The target is an Rrf2 family transcriptional regulator from Bacillaceae, or possibly one domain of it: MKISNRFTIAVHILSLINVRSDHLTSQQIANSVNINAGYIRQISGLLKKAELIGIKRGSGGAYLLKAPTSISLYDVYKAVDVVMEGELFHWHEDP

The starting binder is a nanobody (VHH): QVQLQESGGGLVAAGGSLRLSCAASGNIDDIVVVGWYRQAPGKERELVASILGEDFIRYADSVKGRFTISRDNAKNTVYLAMASLKPEDTAVYYCAALSLSNRLSGLDDPDLWQYWGQGTQVTVSS

The predicted pose of the binder on its target:
């Protein structure tokens, strides 16, 4: 089973939300992880769709919908195991 | 089914450097996090550094700027480069790993990590 960049970023997002106990915006998360805010929004959308996070209205931030003890790393892997082909057409370089 | 083998510990003067190695073998396909814990005498194990995937790295505040975790996928090895060592860094250092079956809460709880090395002693003399 391969560890994708999306999975790594998703775990990072969830860890930040859990540690800070804050409602974090996509820009706050992007600043913390040094990743494009648009990509953070895409991954956060997948986590919301999988009901792992909620997003507060009115530019509010993301928060966990389940306790960290109830979220397996496999749940996160499955939540972000999708093809995001349009994202790659920005022609960025991977290190 | 997973074996972790540490090396590189020893005695070093304050201000010195060491590099620890953790070689992983066995059924490692589901390993998602590798980390270093340390345990000083009379204290609980504490996370020193961890690496998720290729580049999501966390450090304890006490080692930021002095320690660097890295991995070599060709050798299935994770390293901890330790610089500017202090007497308070004296501890047994353990390599540990998490699999996909772990919970999100396990990232910070040593009781939930599945795989552990035997430990290697690091002693920093004043």
């Amino acid at each position: 089973m391969k560890i994708s960049n999306r999975f790594t970023i998703a775990v990072h997002i969830l860890s930040l939300i859990n540690v800070r106990s804050d409602h974090l915006t996509s820009q706050q998360i992007a600043n913390s992880v040094n990743i494009n805010a648009g990509y953070i929004r895409q991954i956060s959308g997948l986590l919301k769709k999988a009901e792992l996070i909620g997003i507060k209205r009115g530019s509010g931030g993301a928060y966990l919908l389940k306790a960290p003890t109830s979220i397996s790393l496999y749940d996160v892997y499955k939540a972000v195991d999708v093809v995001m082909e349009g994202e790659l057409f920005h022609w960025h370089e991977d290190p | 089914q997973v074996q972790l083998q540490e090396s590189g510990g020893g005695l070093v003067a304050a201000g010195g450097s060491l590099r620890l190695s953790c070689a992983a073998s066995g059924n490692i396909d589901d390993i998602v996090v590798v980390g270093w814990y340390r345990q000083a005498p009379g204290k609980e194990r504490e996370l020193v550094a961890s690496i998720l995937g290729e580049d999501f790295i966390r450090y304890a505040d006490s080692v930021k700027g002095r320690f660097t975790i890295s991995r070599d996928n060709a050798k299935n090895t994770v390293y901890l480069a330790m610089a500017s060592l202090k007497p308070e860094d004296t501890a047994v250092y353990y390599c540990a790993a998490l699999s996909l079956s772990n919970r999100l809460s396990g990232l910070d709880d040593p009781d939930l990590w599945q795989y552990w090395g035997q430990g290697t002693q690091v002693t920093v003399s004043s």

The site combines the target's N-terminus and the helix running from Asn5 to Asn18 with a stretch from Pro68 to Tyr77. The nanobody's CDR1 and CDR2 face the first region, while CDR3 lies mainly along the second. Residues are numbered sequentially along each chain, not by an antibody scheme. All structures and binding effects described here are predictions, and none has been measured. Each trial modifies the best design so far, the incumbent, and is compared with it.

The first trial makes the substitution L100Y in CDR3, where leucine rests against the target's Met1, Phe7, Leu73 and Tyr74 and forms a main-chain hydrogen bond with Tyr74. The variant ranks worse, with no reliable placement on the target. This hydrophobic cluster may lack room for a rigid ring with a polar tip.

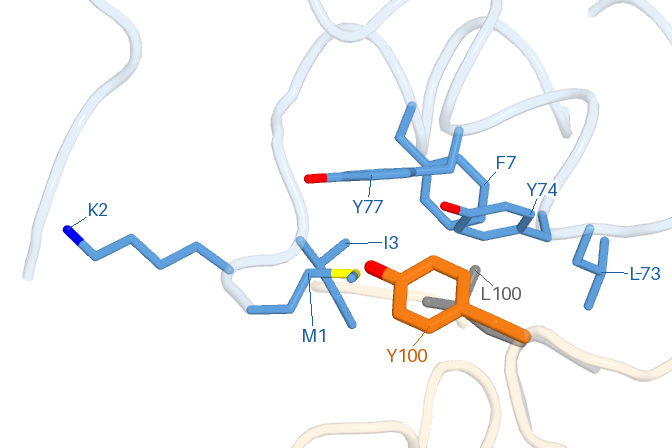
L100Y near target Met1, Phe7, Leu73 and Tyr74, with the old side chain in gray, the new one in orange and target residues in blue. In every panel, a dashed line is a polar contact in that particular model; the text follows the consensus of the predictions, so the two can differ.

The next trial combines I31E and S105H. Ile31 of CDR1 grazes the target's Ile3, while Ser105 of CDR3 touches Pro68 and Thr69 and bonds to Pro68 backbone to backbone. Together they rank far lower, and the binding mode becomes uncertain. Either a charge near a hydrophobic residue or added bulk at position 105 could be responsible.

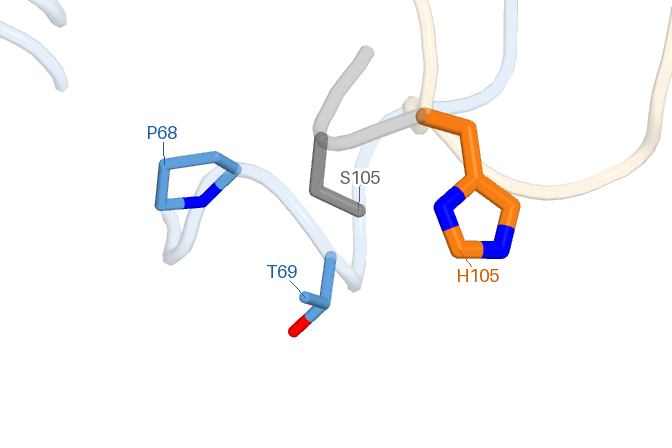
S105H beside target Pro68 and Thr69.

R103S replaces a CDR3 arginine that lies against the target's Thr69 and Ser72. This design ranks higher and becomes the incumbent. Serine keeps only the Thr69 contact, so the gain does not come from a more extensive interface. A long, flexible, charged side chain may be costly to hold here without a salt bridge to repay it.

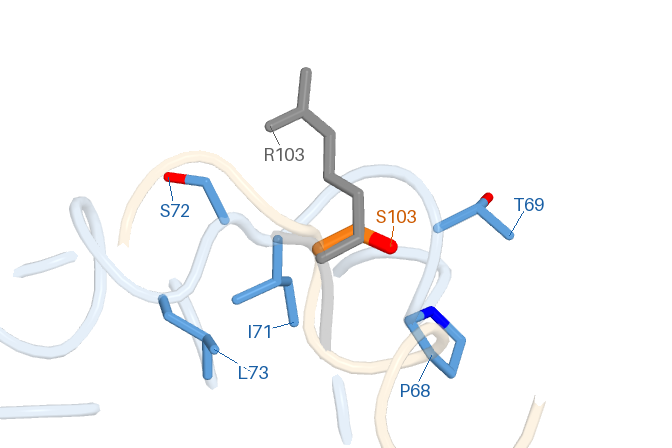
R103S with target Thr69, Ser72 and their neighbours.

N102S alters the adjacent residue, whose link to the target is a main-chain hydrogen bond with Leu73. The variant ranks better, and Ser102 is carried forward alongside Ser103. The same bond persists, so the contacts do not explain the improvement. Serine may simply suit the loop's conformation better.

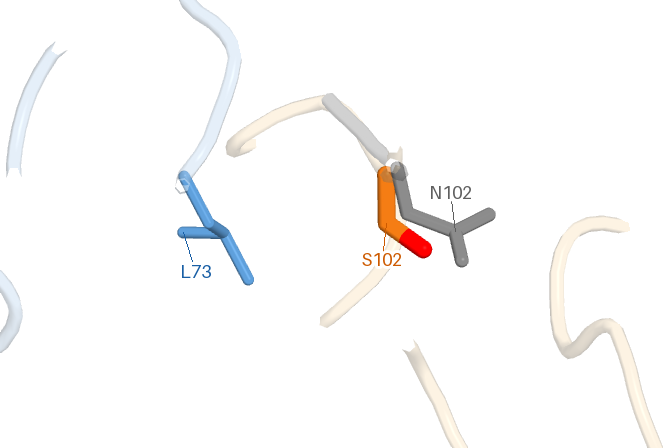
N102S next to target Leu73.

D55S and S103N are then made together. Asp55 of CDR2 only brushes the target's Asn5 and Thr8, and Ser103 touches Thr69. The pair ranks higher, and both substitutions pass into the incumbent. Asn103 adds a hydrogen bond to the Thr69 backbone, while Ser55 stays peripheral, now also grazing His12. Elsewhere, the binder's Leu104 gains contact with Asn18, and its Leu100 loses a main-chain bond with Leu73. The new hydrogen bond or the removal of a charge could each help, and this trial cannot separate them.

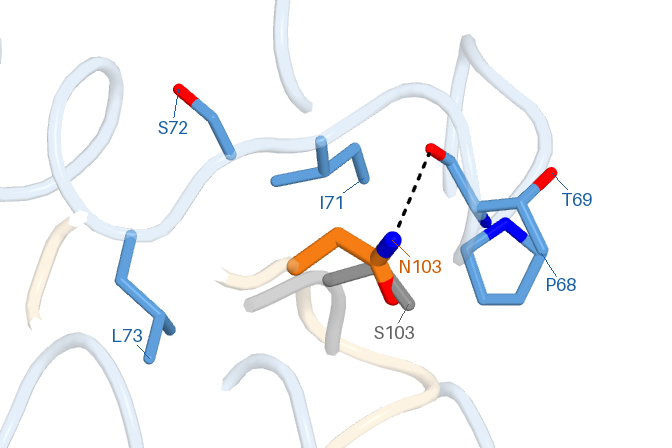
S103N alongside the target segment from Pro68 to Leu73.

In CDR2, L52Q exchanges a leucine that sits on Phe7, Thr8 and Val11 of the target helix. The result ranks lower. Glutamine bonds to the Thr8 backbone but gives up Phe7. The binder's Phe56 shifts from Val11 and Ser15 toward Thr8 and Ile9, and its Val32 trades Ile3 for Leu73. A polar bond apparently does not compensate for disturbed hydrophobic packing.

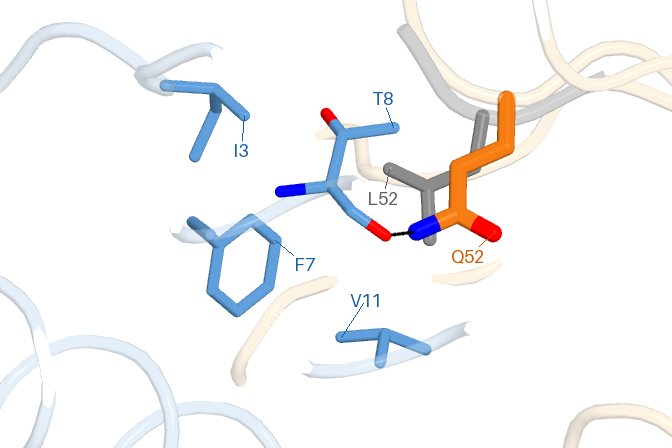
L52Q facing target Phe7, Thr8 and Val11.

L52P replaces the same leucine, with its contacts to Phe7, Thr8 and Val11, by proline. It too ranks worse than the incumbent. Proline makes only glancing contact with Thr8, and the binder's Leu104 loses Asn18. Although nonpolar, proline is probably too short to cover this face of the helix, and it may also strain the backbone.

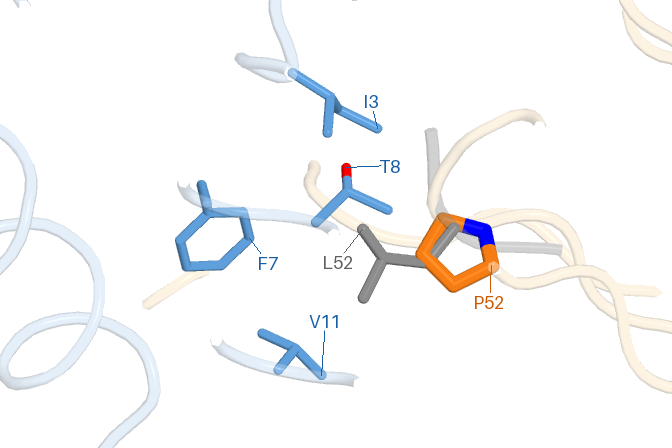
L52P opposite target Phe7, Thr8 and Val11.

Another trial pairs V32Y with S102R. Val32 of CDR1 nestles against the target's Ile3 and Phe7, and Ser102 holds the main-chain bond with Leu73. The combination ranks far worse and yields no dependable model of the complex. Both substitutions add considerable bulk, so this result alone cannot assign the loss to either.

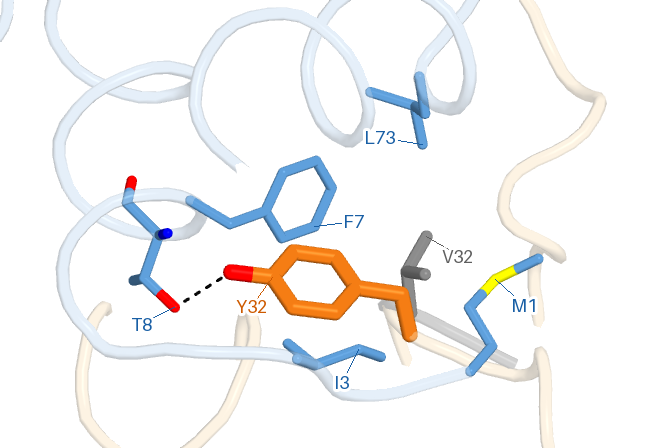
V32Y near target Ile3, Phe7 and Leu73.

N103G removes the side chain of the asparagine that touches the target's Thr69 and bonds to its backbone. With glycine, the design ranks lower. The Thr69 contacts give way to faint ones with Pro68, Ile71 and Ser72. The binder's Leu100 regains its bond with Leu73, but Val32 loses Ile3 and Leu104 loses Asn18. Taken with the arginine and serine results, this suggests that position 103 benefits from a compact polar side chain that reaches Thr69.

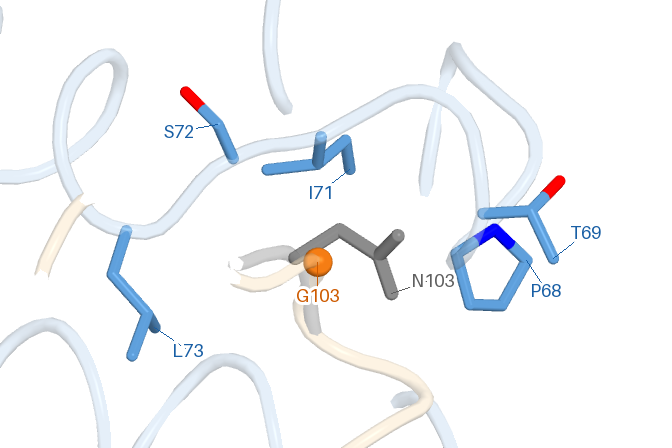
N103G by target Pro68, Thr69, Ile71 and Ser72.

V32Y is next tried alone, again replacing the valine that meets the target's Ile3 and Phe7. It ranks far lower, and again the binder cannot be placed with confidence. Tyrosine is therefore enough to cause a large loss, probably because it overfills a space suited to valine. The effect of S102R remains unknown.

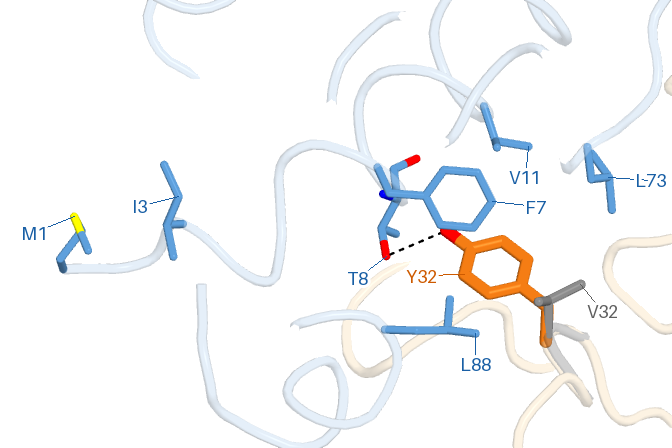
V32Y as a single substitution, among target Met1, Ile3, Phe7 and Leu73.

L52Y puts an aromatic ring in place of the leucine on the target's Phe7, Thr8 and Val11. The variant ranks far worse. Tyrosine keeps Thr8 and Val11 and reaches His12, but it loses Phe7. The binder's Phe56 moves from Val11 and Ser15 to Thr8, and Asn103 loses its bond with Thr69. The ring seems to displace its neighbours, and like glutamine and proline it fails to preserve leucine's contact with Phe7.

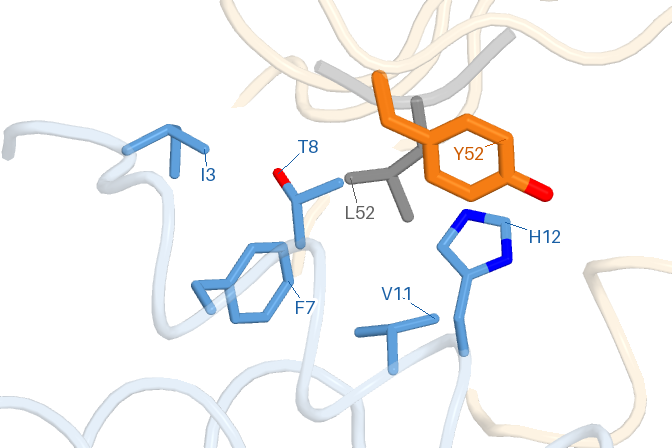
L52Y against target Phe7, Thr8, Val11 and His12.

I31F changes a CDR1 isoleucine that, in the incumbent, contacts the target's Met1. Phenylalanine ranks far lower. It leaves Met1 and only skims Ile3, while the binder's Val32 loses its own contact with Ile3. Hydrophobicity alone appears insufficient here, and the larger ring may unsettle the loop's fit against the N-terminus.

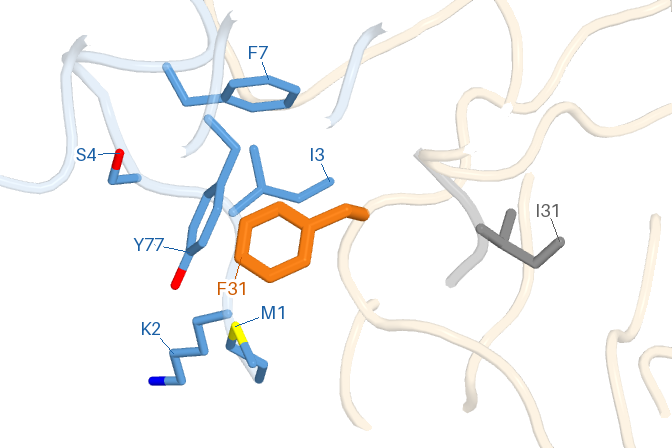
I31F near target Met1 and Ile3, with the old binder laid onto the new pose.

F56I replaces the CDR2 phenylalanine that spans the target's Val11, His12 and Ser15. This substitution ranks worse. Isoleucine keeps His12 and picks up Thr8 but reaches neither Val11 nor Ser15. The binder's Val32 also loses Ile3, and Leu52 loses Phe7. The broad ring probably covers successive helical turns in a way that a shorter, branched chain cannot.

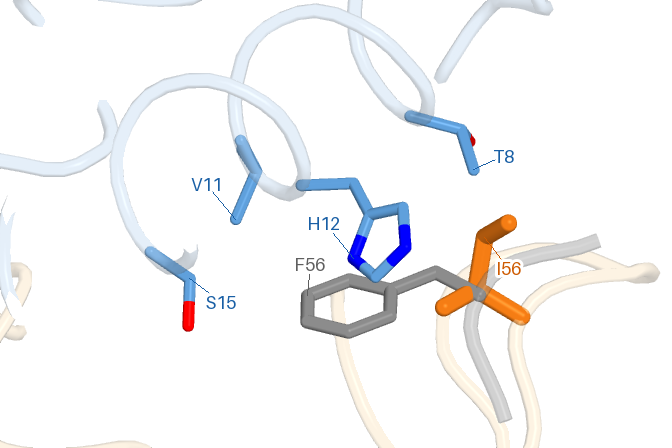
F56I along target Thr8, Val11, His12 and Ser15.

L104R concerns a CDR3 leucine that sits among the target's Leu14, Asn18, Pro68 and Ile71, with main-chain bonds to Pro68 and Ile71. The design ranks far lower, and no trustworthy binding mode emerges. The likely cause is a long, charged side chain forced into a mostly nonpolar pocket where the two regions of the site meet.

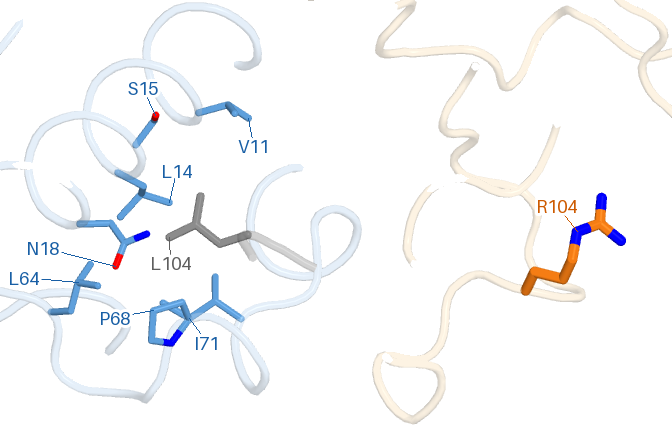
L104R among target Leu14, Asn18, Pro68 and Ile71, with the variant laid onto the earlier design's pose.

G53D is then combined with N103G. Gly53 of CDR2 lies just within reach of the target's Ile3 and Thr8, and Asn103 bonds to the Thr69 backbone. The double variant ranks far worse. Asp53 touches and hydrogen-bonds to Thr8, the Ser55 backbone bonds to His12, and Leu100 recovers its bond with Leu73. However, Gly103 again leaves Thr69, Leu52 loses Phe7 and Leu104 loses Asn18. Since N103G alone costs less, the aspartate probably adds to the loss despite the new bonds, perhaps by crowding CDR2 against the helix.

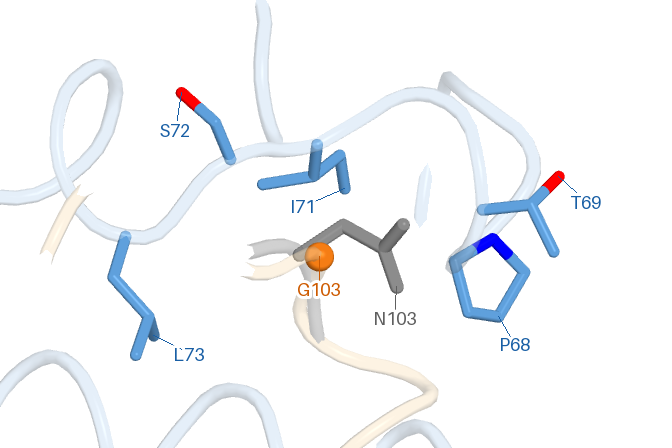
N103G, made together with G53D, beside target Pro68, Thr69, Ile71 and Ser72.

L52R and L98S replace two leucines, the first on the target's Phe7, Thr8 and Val11 and the second, in CDR3, against Leu73. The pair ranks far lower, and its position on the target is unresolved. Both substitutions put polar groups at hydrophobic contacts. A penalty for arginine would fit the other results at position 52, but neither effect is isolated.

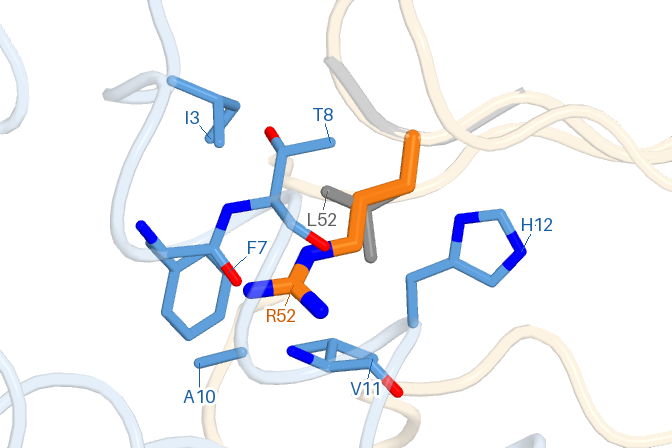
L52R near target Phe7, Thr8 and Val11, with the variant laid onto the earlier design's pose.

The best design overall is the incumbent from the fifth trial, which differs from the start by D55S, N102S and R103N. It ranks far better than the starting nanobody, and its interface is predicted with confidence.

Its sequence is: QVQLQESGGGLVAAGGSLRLSCAASGNIDDIVVVGWYRQAPGKERELVASILGESFIRYADSVKGRFTISRDNAKNTVYLAMASLKPEDTAVYYCAALSLSSNLSGLDDPDLWQYWGQGTQVTVSS

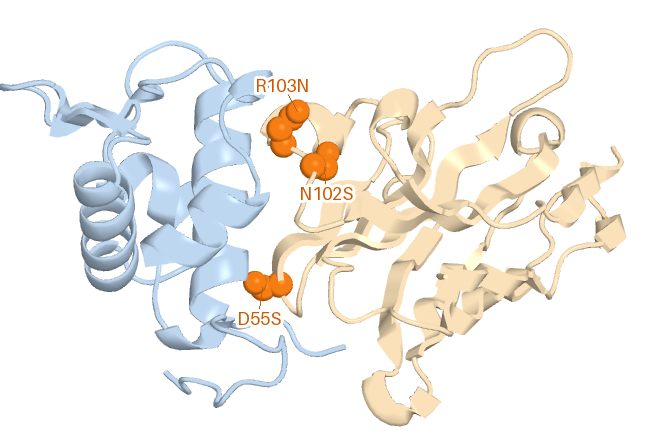
The final complex, with the target in pale blue, the binder in pale orange and the side chains that differ from the start as orange spheres.

For this target, the predictions favor a hydrophobic interface of closely matched shapes. The binder's Ile31 and Val32 supply aliphatic side chains to Met1, Ile3 and Phe7. Leu52 covers Phe7, Thr8 and Val11, and the ring of Phe56 continues along the helix to Ser15. In CDR3, Leu98 and Leu100 meet Leu73, with Leu100 also reaching Phe7 and Tyr74, while Leu104 occupies the pocket by Leu14, Pro68 and Ile71.

The models also favor a CDR3 backbone that hydrogen-bonds to the target's Pro68, Ile71, Leu73 and Tyr74, with compact, neutral, polar residues along the way: serine at 102 and asparagine at 103, the latter facing Thr69. The serines at 55 and 105 belong to the best design, though neither position is tested alone. The predictions argue against aromatic rings at 31, 32, 52 and 100, glutamine or proline at 52, a shorter branched chain at 56, arginine at 103 or 104, glycine at 103 and probably aspartate at 53. In these trials, a new hydrogen bond from CDR2 does not improve predicted binding when hydrophobic contact with the helix is lost along with it.